User: The target is a helix-turn-helix domain-containing protein from Enterobacterales.
Target sequence: MSTSYDEKLKAIRKAEGLTQAQLSDLTGIGLSTIKNYETKLKDVGLSVIEKVLSVPKLQKYTLWLMTDQTAPESGQVAPASEFFDTDSKRQKSGA
Starting nanobody, numbered sequentially along the chain: DVQLVESGGGLVQPGGSLRLSCAASESGYFRGIVAWYRQGPGEQRELVAVIFPNGNTVYADSVKGRFTISRDNAKNMVYLLMSNLRPEDTAVYYCNRILGGPWGQGTQVTVSS

In silico complex, binder last:
Amino acid sequence: MSTSYDEKLKAIRKAEGLTQAQLSDLTGIGLSTIKNYETKLKDVGLSVIEKVLSVPKLQKYTLWLMTDQTAPESGQVAPASEFFDTDSKRQKSGA
Amino acid sequence: DVQLVESGGGLVQPGGSLRLSCAASESGYFRGIVAWYRQGPGEQRELVAVIFPNGNTVYADSVKGRFTISRDNAKNMVYLLMSNLRPEDTAVYYCNRILGGPWGQGTQVTVSS
């Protein structure tokens, strides 16, 4: 399953240890906009992607966000897999 | 509508160099995050180099150390200096903002003996 922009942006936020409010402050994206795309109520707009990639500390995710590829020699990375919410519901619950 | 014009391509031998240029009809089009892409025969367009507003650059691993992206904001131009060219670099090269937009015709680079 390919990863959508909303899932990738959420993974970046979690990998950086940011709350939604902190991401809002850092990028200038409205808090409600972040809440909406992270709950899949709305698609990610192009201006959201631009605002994220304009933050220097987040530019290390540019290649992955746009192409699903990394370039470790250029310092371009993806968030660790633990920050993705795929198959997460009830899979890790200890009974 | 913005018009993009890529130039500087051509036929070159392996190990050779070329400098690609890209102009946009709209002033300020290249102030943001700008990239060079390439598309080989029958392939999808791939991103090869990126330049950020602060001057930071990113390269695909396949071209790192051989290609250099640069920008001249005063001239509204973006460049790709390609050195130590290989047959695998044969493609049509395009410039654009990272989020895309209208595409130019591209400029053909052919690396062949």

Advisor: Every structure and effect on binding discussed here is a computed prediction, presumably a reasonable estimate but never a measurement.

User: What does Phe52→Leu/Tyr59→Lys/Leu99→Tyr do to the nanobody?

Advisor: The design ranks worse than the starting sequence. Originally, Phe52 in CDR2 rests against the target's Gln59 and Thr62, and the backbone of Tyr59, also in CDR2, hydrogen-bonds to target Ser74. Leu99 in CDR3 lies among the target's Leu46, Ile49, Glu50 and Met66. The mutant has no reliable placement on the target, so its contacts are unknown, and the loss cannot be assigned to any one mutation.

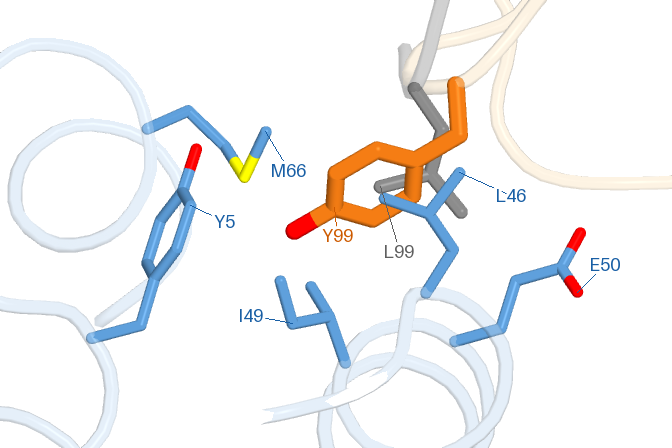
Leu99→Tyr overlaid on the parent's pose near target Leu46, Ile49, Glu50 and Met66, with the old side chain gray, the new one orange and target residues blue. Throughout, dashed lines are the polar contacts of just the one model drawn; only those that persist from model to model count as bonds in the text.

User: And Phe52→Tyr alone?

Advisor: Predicted affinity is essentially unchanged, so the starting nanobody remains the parent sequence. Tyrosine keeps the ring against the target's Gln59 and Thr62 and adds hydrogen bonds to Thr62 and the Gln59 backbone. Meanwhile, binder Leu99 loses touch with target Met66. That loss, or the cost of stripping water from the hydroxyl, may cancel the benefit of the new bonds.

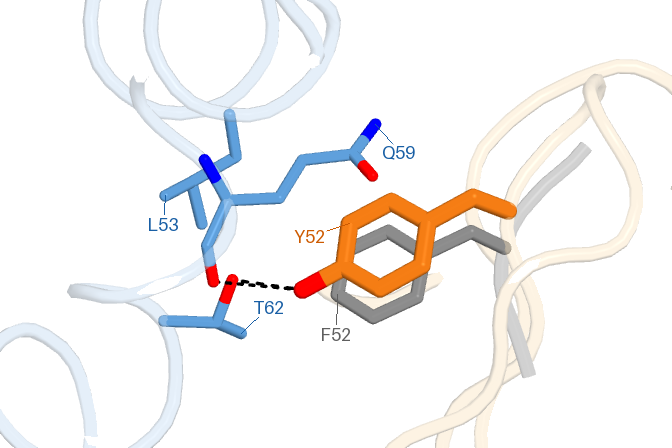
Phe52→Tyr with target Leu53, Gln59 and Thr62.

User: How does Asn54→Met/Val58→Leu/Leu99→Lys fare?

Advisor: It brings a large predicted loss. In the parent's CDR2, Asn54 only grazes the target's Pro56 and Gln59, while Val58 touches target Gln76. No dependable complex emerges for the mutant. Lys99 would bring a charge into largely hydrophobic surroundings, which could be costly even with target Glu50 nearby, but the other mutations may matter too.

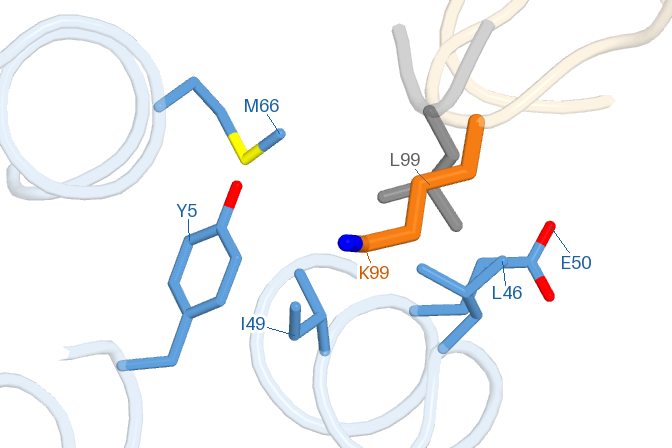
Leu99→Lys overlaid on the parent's pose near target Leu46, Ile49, Glu50 and Met66.

User: What about Phe52→Thr?

Advisor: Predicted affinity falls sharply, and the nanobody's position becomes uncertain. This time the mutation is isolated. Threonine has a hydroxyl, as tyrosine does, but is short and branched. It probably cannot cover the target's Gln59 and Thr62 as a broad ring can.

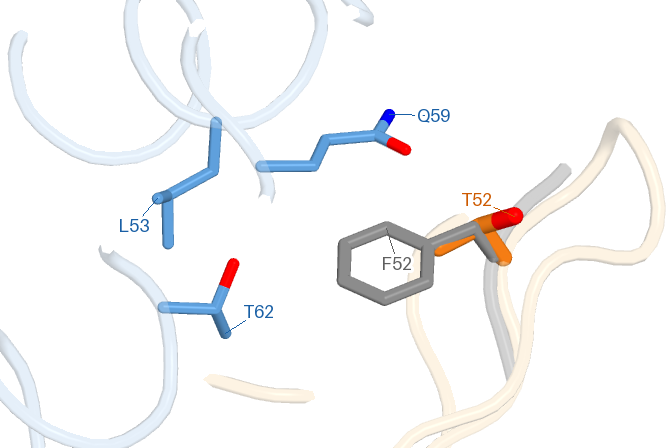
Phe52→Thr overlaid on the parent's pose near target Leu53, Gln59 and Thr62.

User: What happens with Phe52→Ala?

Advisor: The predicted effect is strongly negative, again without a trustworthy pose. Alanine leaves only a methyl group where the ring met target Gln59 and Thr62. Since small polar and small nonpolar residues both fare badly, size and shape seem to count for more here than polarity.

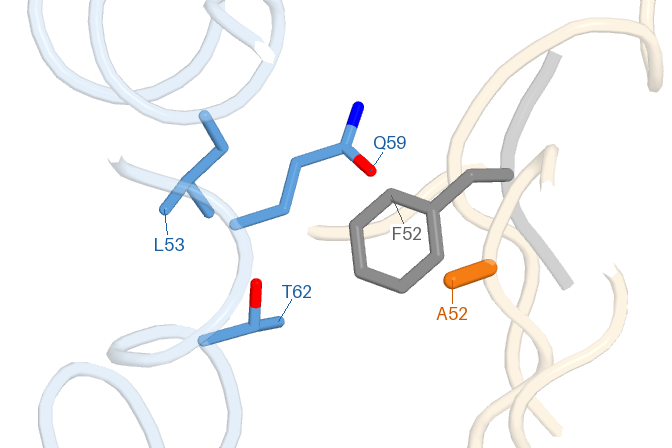
Phe52→Ala with target Leu53, Gln59 and Thr62.

User: How about Tyr59→Pro in the binder?

Advisor: This design ranks far worse and cannot be placed with confidence. The parent uses its backbone at this position to hydrogen-bond with target Ser74. Proline lacks an amide hydrogen and restricts the chain's shape, so it could disturb that arrangement. Losing the aromatic ring may also contribute.

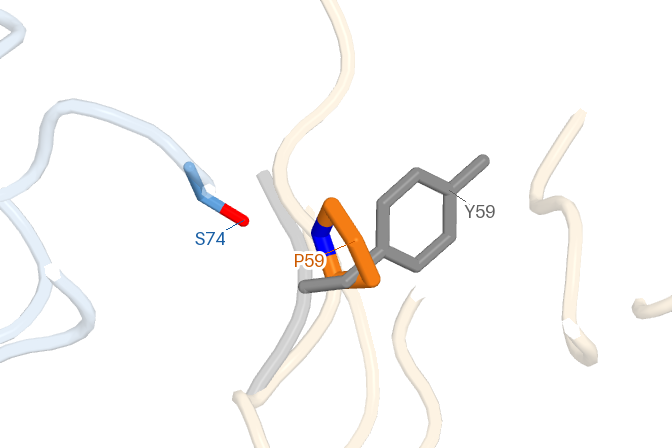
Tyr59→Pro overlaid on the parent's pose near target Ser74.

User: What does Phe52→Trp/Tyr59→Phe/Leu99→Val give?

Advisor: A predicted gain, and this design becomes the parent sequence. Trp52 keeps the contacts with the target's Gln59 and Thr62 and adds a hydrogen bond to the backbone of target Leu53. Phe59 retains the backbone bond to target Ser74. The shorter Val99 still meets the target's Leu46, Ile49 and Glu50 but no longer reaches Met66. In CDR1, the backbone of Ile33 gains a hydrogen bond to target Glu50.

Tryptophan is a plausible contributor, since it combines a broad ring with a hydrogen-bond donor, but the three mutations arrive together and none can be given the credit.

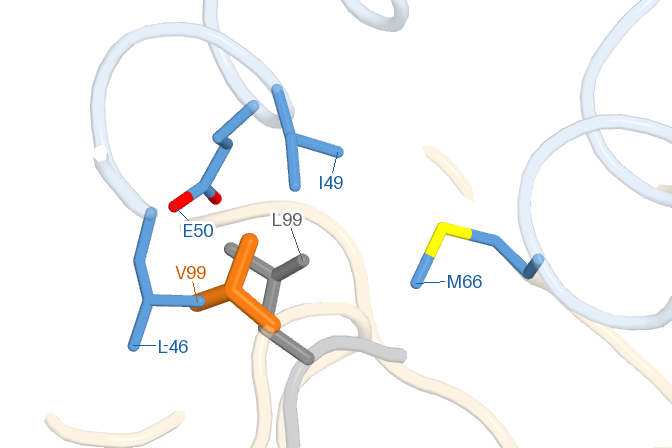
Leu99→Val with target Leu46, Ile49, Glu50 and Met66.

User: From that parent, what does Val99→Gln do?

Advisor: Predicted affinity rises substantially, so Gln99 joins Trp52 and Phe59 in the new parent sequence. Valine offered only nonpolar contact with the target's Leu46, Ile49 and Glu50. Glutamine gives up Ile49, stays against Leu46 and Glu50, and hydrogen-bonds to Glu50. It seems suited to this mixed surface, with methylene groups for the leucine and a neutral amide for the carboxylate.

Other contacts shift as well. The binder's Ile33 loses its backbone bond to Glu50. In the framework, Leu47 gains contact with target Met66 and a backbone hydrogen bond to target Gln69, and Asp61 bonds to the backbone of target Glu73. Some of the gain may come from this reseating.

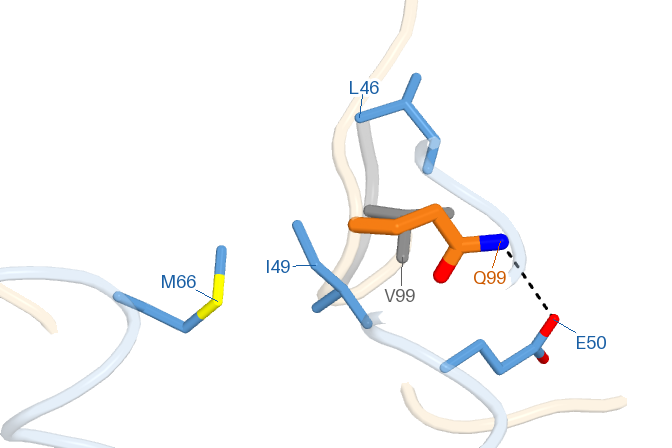
Val99→Gln with target Leu46, Ile49, Glu50 and Met66.

User: How does Gly32→His/Ile33→Tyr/Trp52→Ile compare?

Advisor: It ranks far below the parent, with no credible pose. In the parent's CDR1, Gly32 brushes target Glu50, and Ile33 lies against target Glu50 and Leu53. Larger residues could crowd that helix. Ile52 also lacks tryptophan's ring and the donor that bonded to the target's Leu53 backbone, so several explanations are possible.

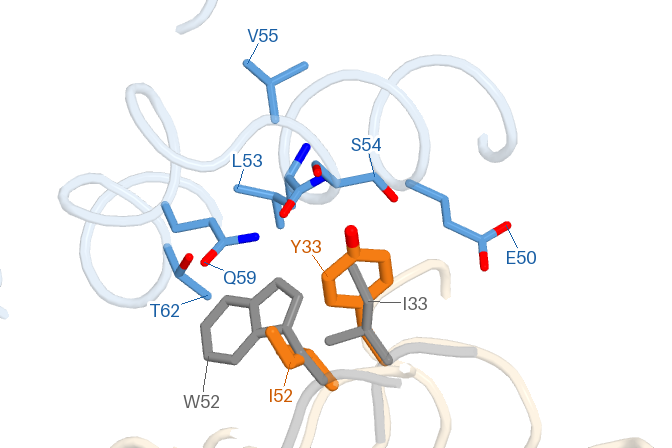
Ile33→Tyr and Trp52→Ile overlaid on the parent's pose near target Glu50, Leu53, Gln59 and Thr62.

User: And Trp52→Glu/Asn56→Val/Phe59→Pro?

Advisor: Predicted affinity decreases steeply, and the binding mode is unresolved. Glu52 trades the ring for a carboxylate, which cannot donate a hydrogen bond to the target's Leu53 backbone. Pro59 was already unfavorable alone in the starting nanobody. The parent's Asn56 in CDR2 makes only glancing contact with target Gln59, and its mutation cannot be judged in this company.

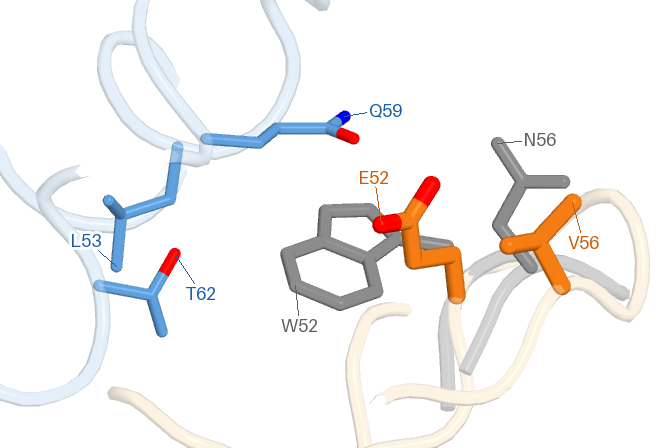
Trp52→Glu and Asn56→Val overlaid on the parent's pose near target Leu53, Gln59 and Thr62.

User: What is the effect of Ile33→Asn/Phe59→Leu/Ile98→Tyr?

Advisor: The predicted effect is heavily negative. In the parent, Ile98 of CDR3 nestles against the target's Leu53, Thr62 and Met66, and shares Leu53 with binder Ile33. Tyrosine may be too bulky there, asparagine would weaken the hydrophobic cover, and Leu59 removes a ring. Without a reliable mutant structure, these remain inferences.

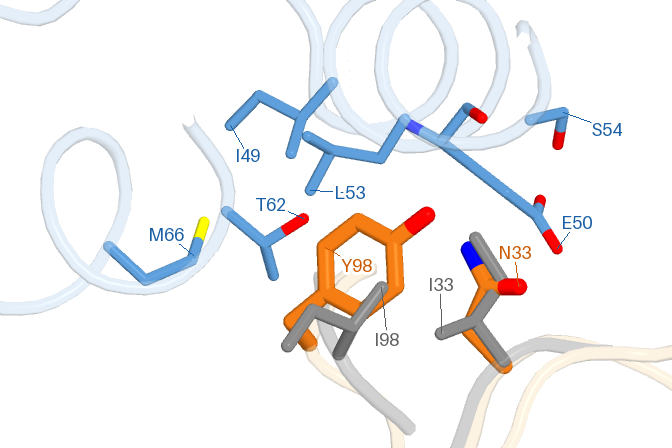
Ile98→Tyr and Ile33→Asn overlaid on the parent's pose near target Glu50, Leu53, Thr62 and Met66.

User: What about Ile33→Tyr/Trp52→Leu/Phe59→Asn?

Advisor: A large predicted loss follows, and the docking is uncertain. Leu52 stays hydrophobic but cannot reproduce tryptophan's flat face or its bond to the target's Leu53 backbone. Tyr33 adds bulk where isoleucine met that same target residue, and Asn59 replaces the aromatic residue at the contact with target Ser74. Their separate effects are unknown.

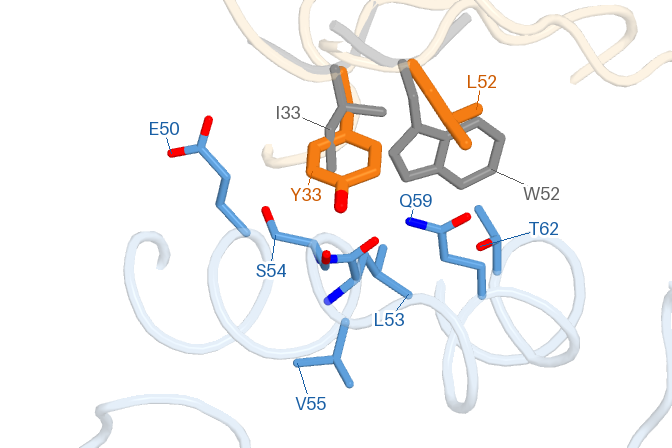
Ile33→Tyr and Trp52→Leu overlaid on the parent's pose near target Glu50, Leu53, Gln59 and Thr62.

User: How does Ile33→Tyr/Val58→Asp/Ile98→Phe rank?

Advisor: Far worse than the parent. Trp52, Phe59 and Gln99 are all intact, yet no convincing pose appears. Rings in place of both isoleucines may overfill the space around target Leu53, while Asp58 puts a charge where valine touched target Gln76. Either change could unsettle the complex.

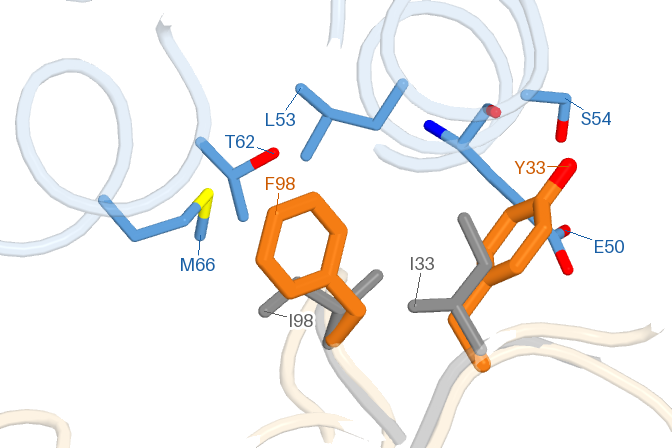
Ile98→Phe and Ile33→Tyr overlaid on the parent's pose near target Glu50, Leu53, Thr62 and Met66.

User: What comes of Gly32→Pro/Ile33→Val/Trp52→Glu?

Advisor: Predicted affinity falls a long way, leaving no well-defined complex. Val33 is a modest trim beside target Leu53, whereas Pro32 could reshape CDR1 near target Glu50. Glu52 removes the ring from the target's Gln59 and Thr62. That fits the earlier losses at binder position 52, though this design does not isolate it.

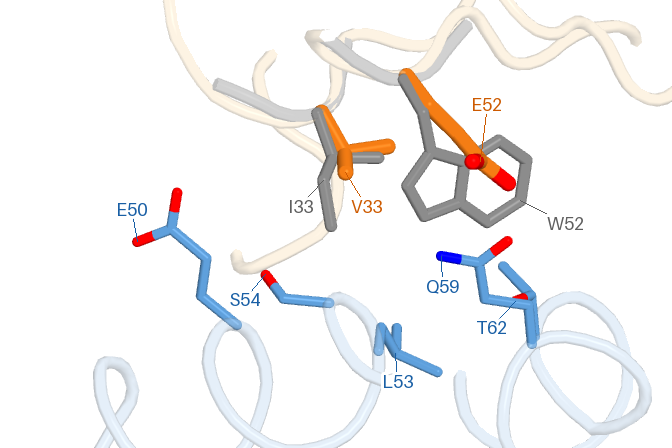
Trp52→Glu and Ile33→Val overlaid on the parent's pose near target Glu50, Leu53, Gln59 and Thr62.

User: And Val50→Ile/Asn56→Gly/Phe59→Ser?

Advisor: This is a large predicted loss, with the nanobody's placement in doubt. In the parent's CDR2, Val50 only skims the target's Thr62 and Leu63, and Asn56 is similarly marginal at target Gln59. Serine could in principle keep the backbone bond to target Ser74, so the old contacts offer no clear explanation.

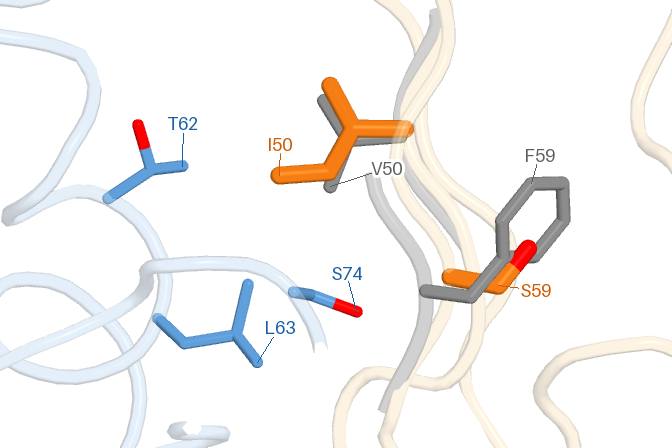
Phe59→Ser and Val50→Ile overlaid on the parent's pose near target Thr62, Leu63 and Ser74.

User: What does Gly32→Thr/Phe59→Asp/Ile98→Thr do?

Advisor: It ranks much worse and yields no dependable pose. Thr98 is smaller and more polar than the isoleucine that covered the target's Leu53, Thr62 and Met66. Asp59 adds negative charge near a target loop carrying Glu73, and Thr32 adds a side chain close to target Glu50. Any of these could be responsible.

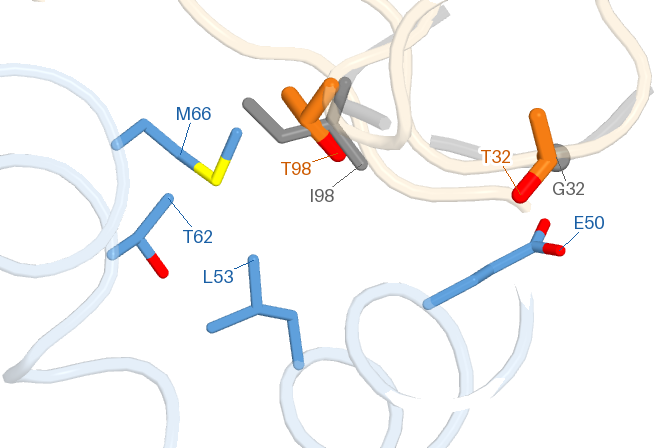
Ile98→Thr and Gly32→Thr overlaid on the parent's pose near target Glu50, Leu53, Thr62 and Met66.

User: What about Phe59→Val by itself?

Advisor: Predicted affinity decreases greatly. The backbone hydrogen bond to target Ser74 survives, but binder Leu47 loses contact with target Thr67, and binder Ile98 with target Leu53. Keeping that bond is evidently not enough. The ring may support the nanobody's own structure and so position other residues, although the contacts do not show how.

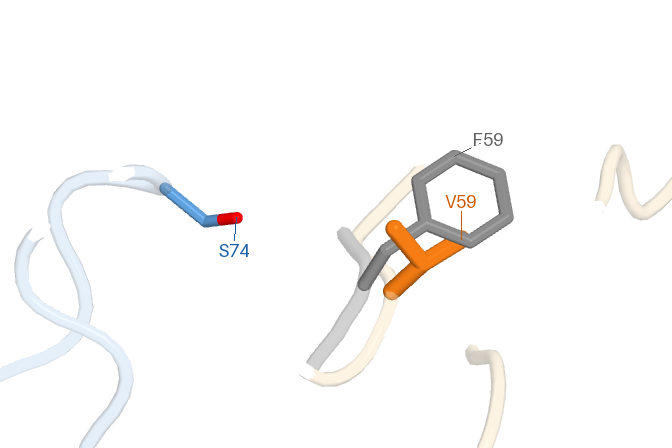
Phe59→Val with target Ser74.

User: Which design is best overall, and what does this target want from a binder?

Advisor: The best carries Phe52→Trp/Tyr59→Phe/Leu99→Gln. It ranks far better than the starting nanobody, with moderate confidence in its predicted interface.

Its sequence is: DVQLVESGGGLVQPGGSLRLSCAASESGYFRGIVAWYRQGPGEQRELVAVIWPNGNTVFADSVKGRFTISRDNAKNMVYLLMSNLRPEDTAVYYCNRIQGGPWGQGTQVTVSS

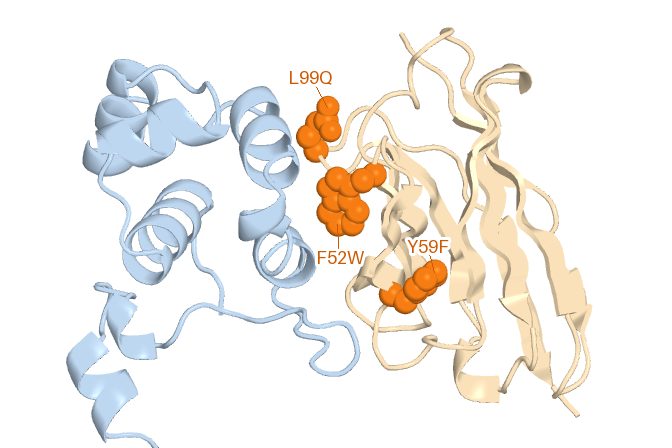
The whole final complex, with the target pale blue, the binder pale orange and side chains that differ from the start as orange spheres.

The predictions favor a broad aromatic residue at binder position 52, against the target's Gln59 and Thr62. Phenylalanine and tyrosine rank alike, and the best design's tryptophan also bonds to the target's Leu53 backbone. At binder position 99 they clearly favor glutamine over valine, probably because it can both lie against target Leu46 and hydrogen-bond to target Glu50. At binder position 59 they favor phenylalanine or tyrosine, even though the contact with target Ser74 runs through the backbone.

Binder Ile33 and Ile98 cover target Leu53, with Ile98 also reaching Thr62 and Met66. Medium-sized hydrophobic residues look safest at both, though neither is mutated alone. Binder Val58 meets target Gln76. The framework contributes too: Tyr37 and Leu47 lie against target Thr67, Leu47 also engages target Leu63, Met66 and Gln69, and Asp61 and Lys64 meet target Glu73. Asp61 sits close to that like charge, a possible weakness that no design probes.

The clearest things to avoid in the binder are small residues at 52 and proline or valine at 59. Rings at 33 or 98 and lysine or tyrosine at 99 also appear only in designs with predicted losses, but always alongside other mutations, so the case against them is weaker.